A surface of charged side chains and exposed strand edges, with little hydrophobic area, asks a binder to replace the water it displaces with well-placed polar partners. The site on this HMA domain-containing protein from carrot (Daucus carota subsp. sativus) posed that problem for a nanobody. Both the complexes and the binding outcomes described here were computed, not measured.

Target sequence: MLALYFNFVFTVLISSDSAQKIELKVNMKCQKCRTEVLKAVTKVPGVDHVSANVENEVVTIIGDVDPVLVTSKVRKAGKRAEIIGVGPARREN

Starting nanobody: QVQLQESGGGLVQAGGSLRLSCAVSGITVSNVDVYWYRQAPGKQRELVAIILKDGSTYYADSAKGRFTISRDNTKNTVYLQMDNLKPEDTAVYYCNALYGTTVYWGQGTQVTVSS

Predicted starting complex, target first:
Amino acid sequence: MLALYFNFVFTVLISSDSAQKIELKVNMKCQKCRTEVLKAVTKVPGVDHVSANVENEVVTIIGDVDPVLVTSKVRKAGKRAEIIGVGPARREN
Amino acid sequence: QVQLQESGGGLVQAGGSLRLSCAVSGITVSNVDVYWYRQAPGKQRELVAIILKDGSTYYADSAKGRFTISRDNTKNTVYLQMDNLKPEDTAVYYCNALYGTTVYWGQGTQVTVSS
Repeated sequence: MLALYFNFVFTVLISSDSAQKIELKVNMKCQKCRTEVLKAVTKVPGVDHVSANVENEVVTIIGDVDPVLVTSKVRKAGKRAEIIGVGPARREN
Repeated sequence: QVQLQESGGGLVQAGGSLRLSCAVSGITVSNVDVYWYRQAPGKQRELVAIILKDGSTYYADSAKGRFTISRDNTKNTVYLQMDNLKPEDTAVYYCNALYGTTVYWGQGTQVTVSS
């Protein structure tokens, strides 16, 4: 969403059926750490779903969210976080 | 085809209880994380509760101690038990699940709590 918003070449058409998949690498080694990350991320407006894998330390966020904002929230929760991927996702109902 | 359908909403007096159901079809409910959200008129949608594939649960602060999420794998259904309801809980409640790269939403069920 934000990438499309900042690219004025395309006269932006915001689609309510589209979302982003954001992948973060986060230092979380335990289930308590996973819970803290879930708490921080799910408070960000536009988050639909979060998957947090402790084993590979990857958090996947689906939604119409600013990747920088969600990363900042994880860092404020005391975790090291870096964006390792941003790509398309979809919503259906 | 993956579908989620909420049911169990209604009108209830403050202090009362409701149990919401999120019936899942097209996928096995124990293979996905299931979220409950709610949205009151004029407000942003907010998380209520999560049940992860492994059975672990998480609750938003507004739900802790009053709401319980659970899963019945034989009925392929996730439940949200809501106790000690308050007028502030009035909202449309939605469930969702991620499968592949698509988030599937239900249509929502209205919960109205009168004072």

Numbering is sequential along each chain, not by an antibody scheme. The binder's CDR2 faced the target helix bearing Arg34, Leu38 and Lys39. CDR1 and the framework met target residues Val47 to Val50, while CDR3 lay across His49 and Ile62 and paired with the backbone at Arg90 and Glu92. A script made each design by editing the baseline, the best binder up to that point.

## Design 1

Ser56→Asp/Leu98→Met changed a CDR2 serine that hydrogen-bonded to target Arg34 and a CDR3 leucine that rested on target His49 and Ile62. The design was predicted to bind more strongly than the starting nanobody and became the baseline. Asp56 formed a salt bridge with Arg34, Met98 kept the leucine's partners, and binder Thr101 gained contact with target Lys21. The charge pair was a plausible cause, though neither edit was tested alone.

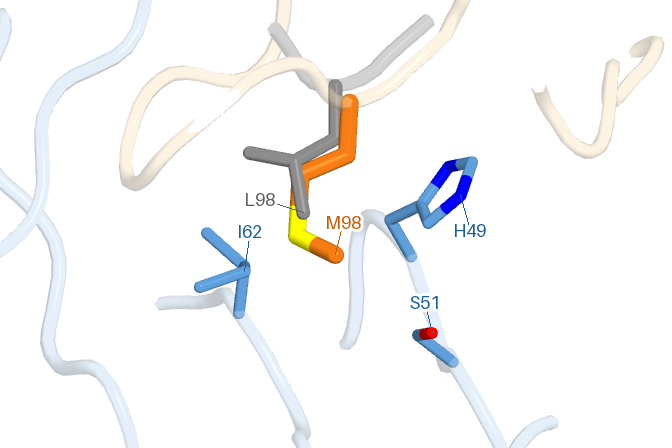
Leu98→Met near target His49, Ser51 and Ile62, with the old side chain gray, the new one orange and target residues blue. Each close-up shows one of several predicted models, with close polar atoms joined by dashes; the description keeps to bonds found in a majority of the models.

## Design 2

Asp54→Ile/Thr102→Lys replaced a salt bridge to target Arg34 and a threonine lying against target Arg90 and Glu92. The prediction was a far worse binder, with no reliable placement on the target. Isoleucine cannot pair with a charge, and lysine may have been repelled by Arg90.

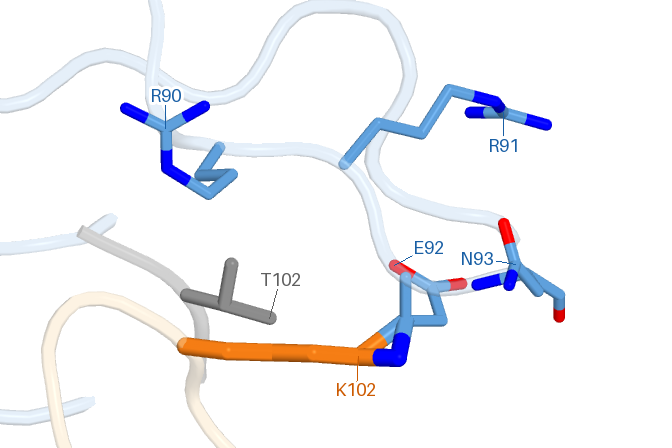
Thr102→Lys beside target Arg90, Arg91, Glu92 and Asn93.

## Design 3

Tyr58→Phe/Tyr104→Leu altered tyrosines that leaned on target Lys39 and Glu92, respectively. The binder's modelled hold was far weaker, and its position uncertain. Both edits removed a hydroxyl near a charged residue, but the earlier contacts did not explain so large a loss.

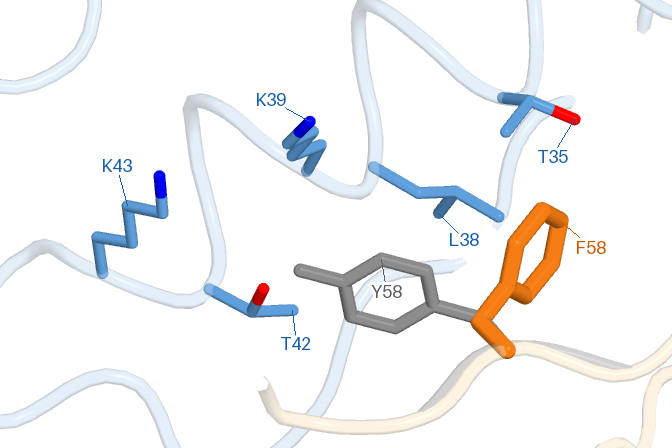
Tyr58→Phe, laid onto the baseline's pose, near target Thr35, Leu38 and Lys39.

## Design 4

Asp33→Asn/Tyr58→His neutralized a CDR1 residue that grazed target His49, Val50 and Ser51, and shrank the ring on target Lys39. With these edits, binding was expected to weaken greatly. No dependable complex emerged, and either the lost charge or the smaller ring could have been responsible.

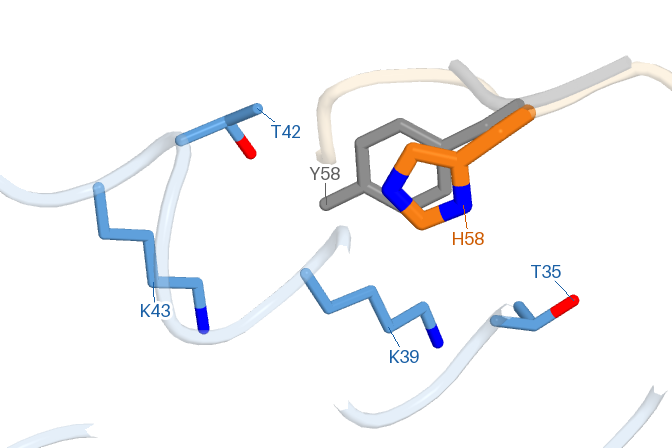
Tyr58→His near target Thr35, Lys39 and Thr42.

## Design 5

Asp54→Glu/Thr102→Ser lengthened the acid paired with target Arg34 and removed a methyl group beside target Arg90 and Glu92. This design was predicted to bind far less strongly than the baseline and had no clear binding mode. Charge was preserved, so reach at position 54 or branching at 102 may have mattered.

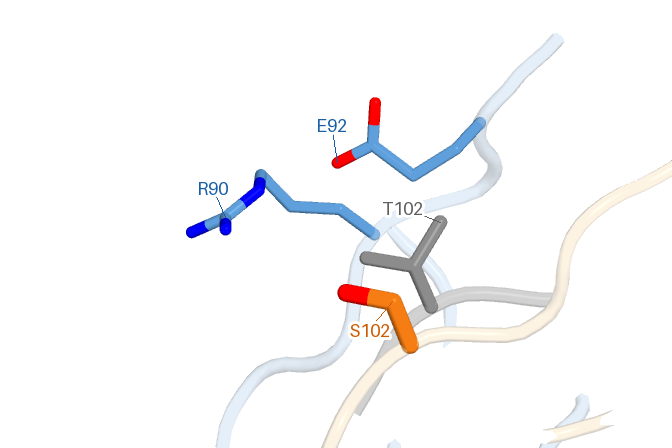
Thr102→Ser beside target Arg90 and Glu92.

## Design 6

Leu52→Trp/Thr102→Lys enlarged the leucine against target Arg34 and Leu38 and replaced the threonine on target Arg90 and Glu92. The result was a much poorer predicted binder that could not be placed with confidence. Tryptophan may have crowded the helix, although Lys102 was also shared with design 2.

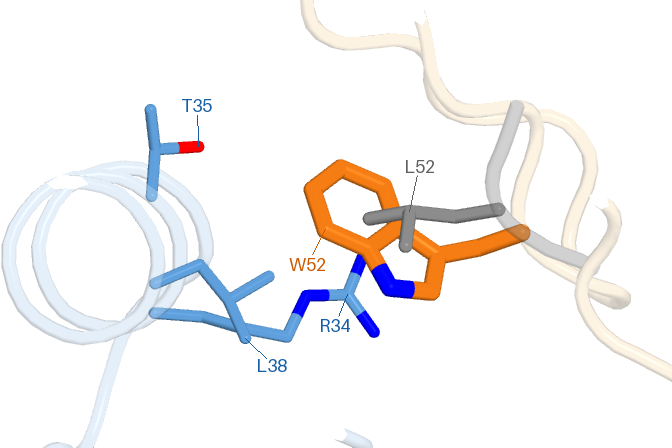
Leu52→Trp facing target Arg34, Thr35 and Leu38.

## Design 7

Tyr35→Val/Asn96→Tyr edited the center of the interface. Tyr35 touched target Thr42, His49 and Val50 and hydrogen-bonded to the Val50 backbone, while Asn96 bonded to target His49 and the Asp48 backbone. The computed hold was much weaker, with no trustworthy pose. Valine may have left a gap, or the new tyrosine may have been too bulky to replace asparagine's bonds.

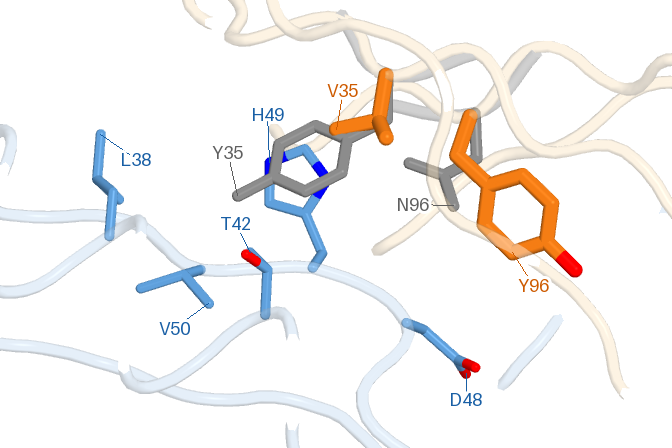
Tyr35→Val/Asn96→Tyr, laid onto the baseline's pose, near target Thr42, Asp48, His49 and Val50.

## Design 8

Thr101→Trp enlarged a residue that touched target Lys21 and made a backbone hydrogen bond with target Arg90. Binding was expected to stay about the same, and the edit was not kept. Tryptophan contacted Lys21 and target Thr60 but lost the backbone bond, changes that perhaps offset each other.

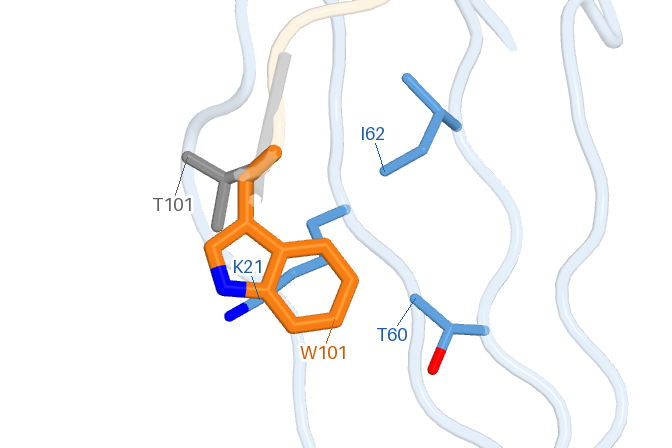
Thr101→Trp near target Lys21, Thr60 and Ile62.

## Design 9

Leu52→Tyr/Asp56→His changed the leucine on target Arg34 and Leu38 and an aspartate paired with Arg34. The design was predicted to bind less strongly than the baseline. Tyr52 retained only Leu38, His56 lay against target Gln31, and binder Tyr58 picked up target Thr35. The new contacts apparently did not repay the loss of packing and charge pairing at Arg34.

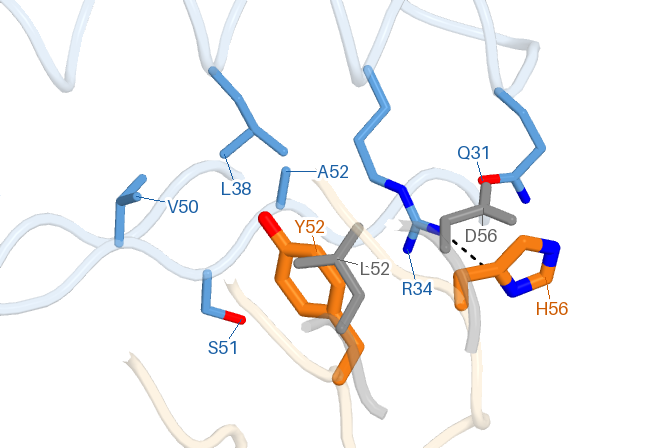
Leu52→Tyr/Asp56→His near target Gln31, Arg34 and Leu38.

## Design 10

Asp33→Gly/Met98→Asn removed the side chain skimming target His49 to Ser51 and made the residue on target His49 and Ile62 polar. The prediction was a far worse binder with no settled position. Glycine could have loosened CDR1, and asparagine may have suited the nonpolar Ile62 poorly.

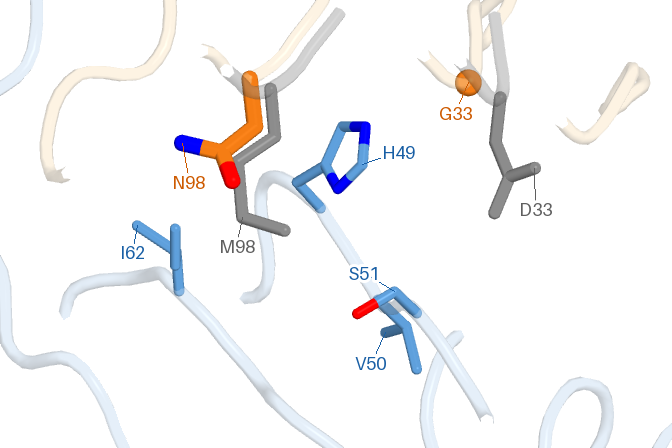
Asp33→Gly/Met98→Asn near target His49, Val50, Ser51 and Ile62.

## Design 11

Asp33→Gln changed only the aspartate at the fringe of target His49, Val50 and Ser51. The modelled hold was far weaker, and no convincing complex formed. This isolated position 33 as sensitive. Its light contacts did not explain why, though a short, charged side chain may have been needed there.

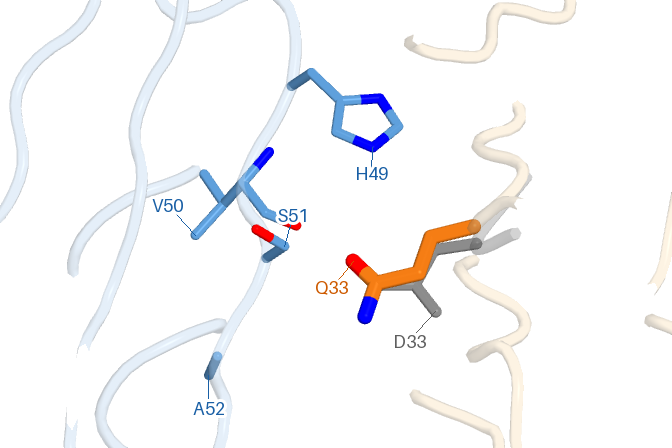
Asp33→Gln beside target His49, Val50, Ser51 and Ala52.

## Design 12

Lys53→Ala/Met98→Ala trimmed a CDR2 lysine with no lasting target contact and the methionine on target His49 and Ile62. Binding was expected to improve greatly, and this became the baseline. Ala53 stayed clear of the target, and Ala98 kept only His49. Binder Asp33 now hydrogen-bonded to target Ser51, and binder Val103 reached target Arg91. Less bulk at 98 may have let the binder settle closer, but removing a positive charge near the basic helix could also have helped.

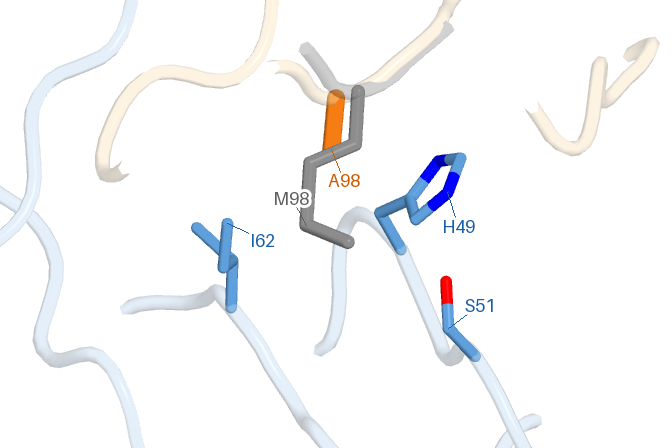
Met98→Ala near target His49, Ser51 and Ile62.

## Design 13

Ala98→Leu/Thr101→Met enlarged the alanine on target His49 and the threonine that met target Lys21 and the Arg90 backbone. The design was predicted to bind far less strongly than the baseline. Met101 kept the threonine's contacts and Leu98 regained target Ile62, but the contacts newly made by binder Asp33 and Val103 disappeared. Binder Lys64 also approached the like-charged target Lys39. This fitted the idea that bulk at 98 displaced the binder, without ruling out Met101.

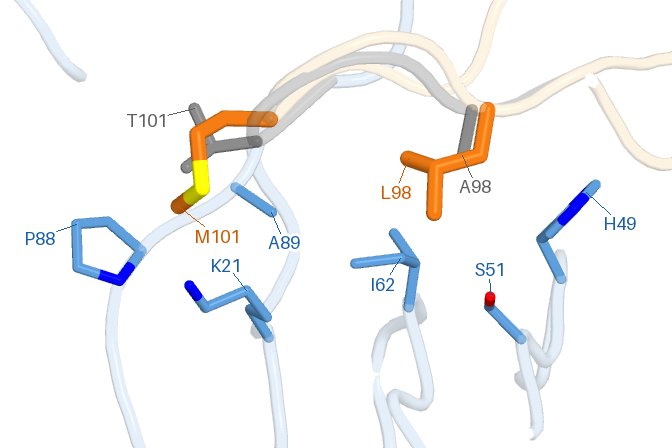
Ala98→Leu/Thr101→Met near target Lys21, His49, Ser51 and Ile62.

## Design 14

Ile50→Asn made a CDR2 residue that brushed target Thr42 polar. The prediction was a worse binder. Asn50 found no stable target partner, suggesting that isoleucine had provided useful nonpolar cover by the helix or support for its own loop.

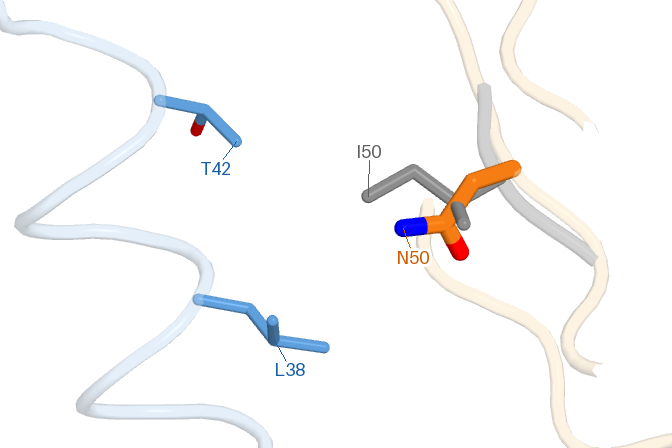
Ile50→Asn near target Leu38 and Thr42.

## Design 15

Tyr35→Phe/Asp56→Glu took the hydroxyl from a ring that lay on target His49 and Val50 and bonded to the Val50 backbone, and lengthened an acid paired with target Arg34. The computed hold was essentially unchanged, so the baseline stayed. Phe35 kept the packing without the bond, Glu56 only grazed target Gln31 and Arg34, and binder Asp33 lost its bond to target Ser51. Either these interactions were dispensable or the edits had opposing effects.

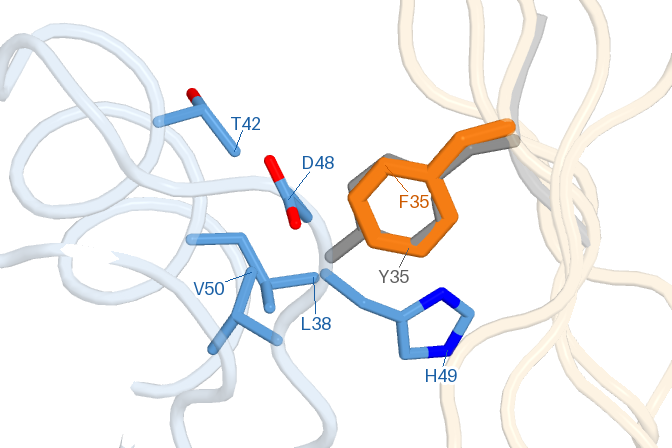
Tyr35→Phe near target Thr42, Asp48, His49 and Val50.

## Design 16

Asp33→Ser/Ala97→Met replaced the aspartate bonded to target Ser51 and an alanine just touching target His49. Binding was expected to weaken sharply. Ser33 made a backbone hydrogen bond with His49 but lost Ser51, and Met97 added no real contact. The loss agreed with the other designs lacking Asp33, although methionine's bulk may have contributed.

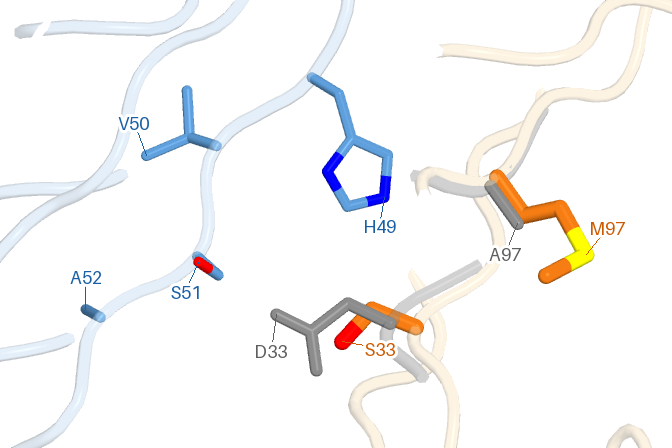
Asp33→Ser/Ala97→Met near target His49, Val50, Ser51 and Ala52.

## Design 17

Tyr35→Leu removed the ring that sat on target His49 and Val50, along with its bond to the Val50 backbone. The design was predicted to bind more strongly than the baseline and replaced it. Leu35 retained only His49. Binder Tyr58 took over target Leu38 from binder Leu52, and binder Val103 traded target Arg91 for His49. A medium-sized nonpolar residue probably allowed a better fit that outweighed the lost bond.

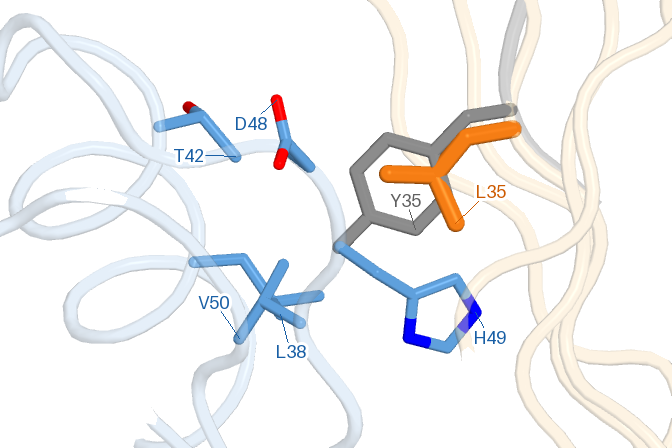
Tyr35→Leu near target Leu38, Thr42, His49 and Val50.

## What the target favored

Design 17 was the best overall, with far stronger predicted binding than the start and a confidently modelled interface. It carried Tyr35→Leu/Lys53→Ala/Ser56→Asp/Leu98→Ala.

Final nanobody: QVQLQESGGGLVQAGGSLRLSCAVSGITVSNVDVLWYRQAPGKQRELVAIILADGDTYYADSAKGRFTISRDNTKNTVYLQMDNLKPEDTAVYYCNAAYGTTVYWGQGTQVTVSS

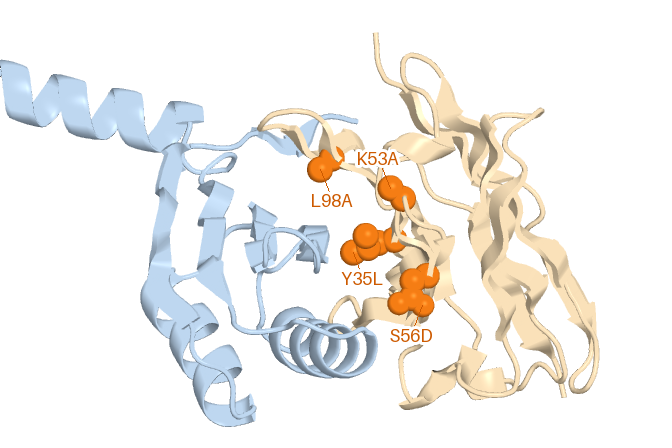
The final complex, with the target pale blue, the binder pale orange and side chains differing from the start as orange spheres.

Along the target helix, the predictions favored acids at binder positions 54 and 56 facing Arg34, although glutamate at 56 was tolerated in one pairing. Nonpolar Ile50 and Leu52, with Tyr58, covered the neighboring surface. Around target His49 and Ser51, they favored aspartate at binder position 33, leucine over tyrosine at 35, and probably a small residue at 98.

The rest of the modelled interface relied heavily on the target's backbone, where binder Tyr37 and Asn96 bonded around Asp48, and binder residues 101, 103 and 105 paired with Arg90 and Glu92. Binder Arg45 added a salt bridge to target Asp48.

The clearest edits to avoid were replacing binder Asp33 and making Ile50 polar. Rings at 52, bulk at 97 or 98, and changes to Asp54, Tyr58, Asn96, Thr102 or Tyr104 were also suspect, on evidence from paired edits only. Overall, the predictions favored well-placed acids and compact side chains near target His49 over extra bulk.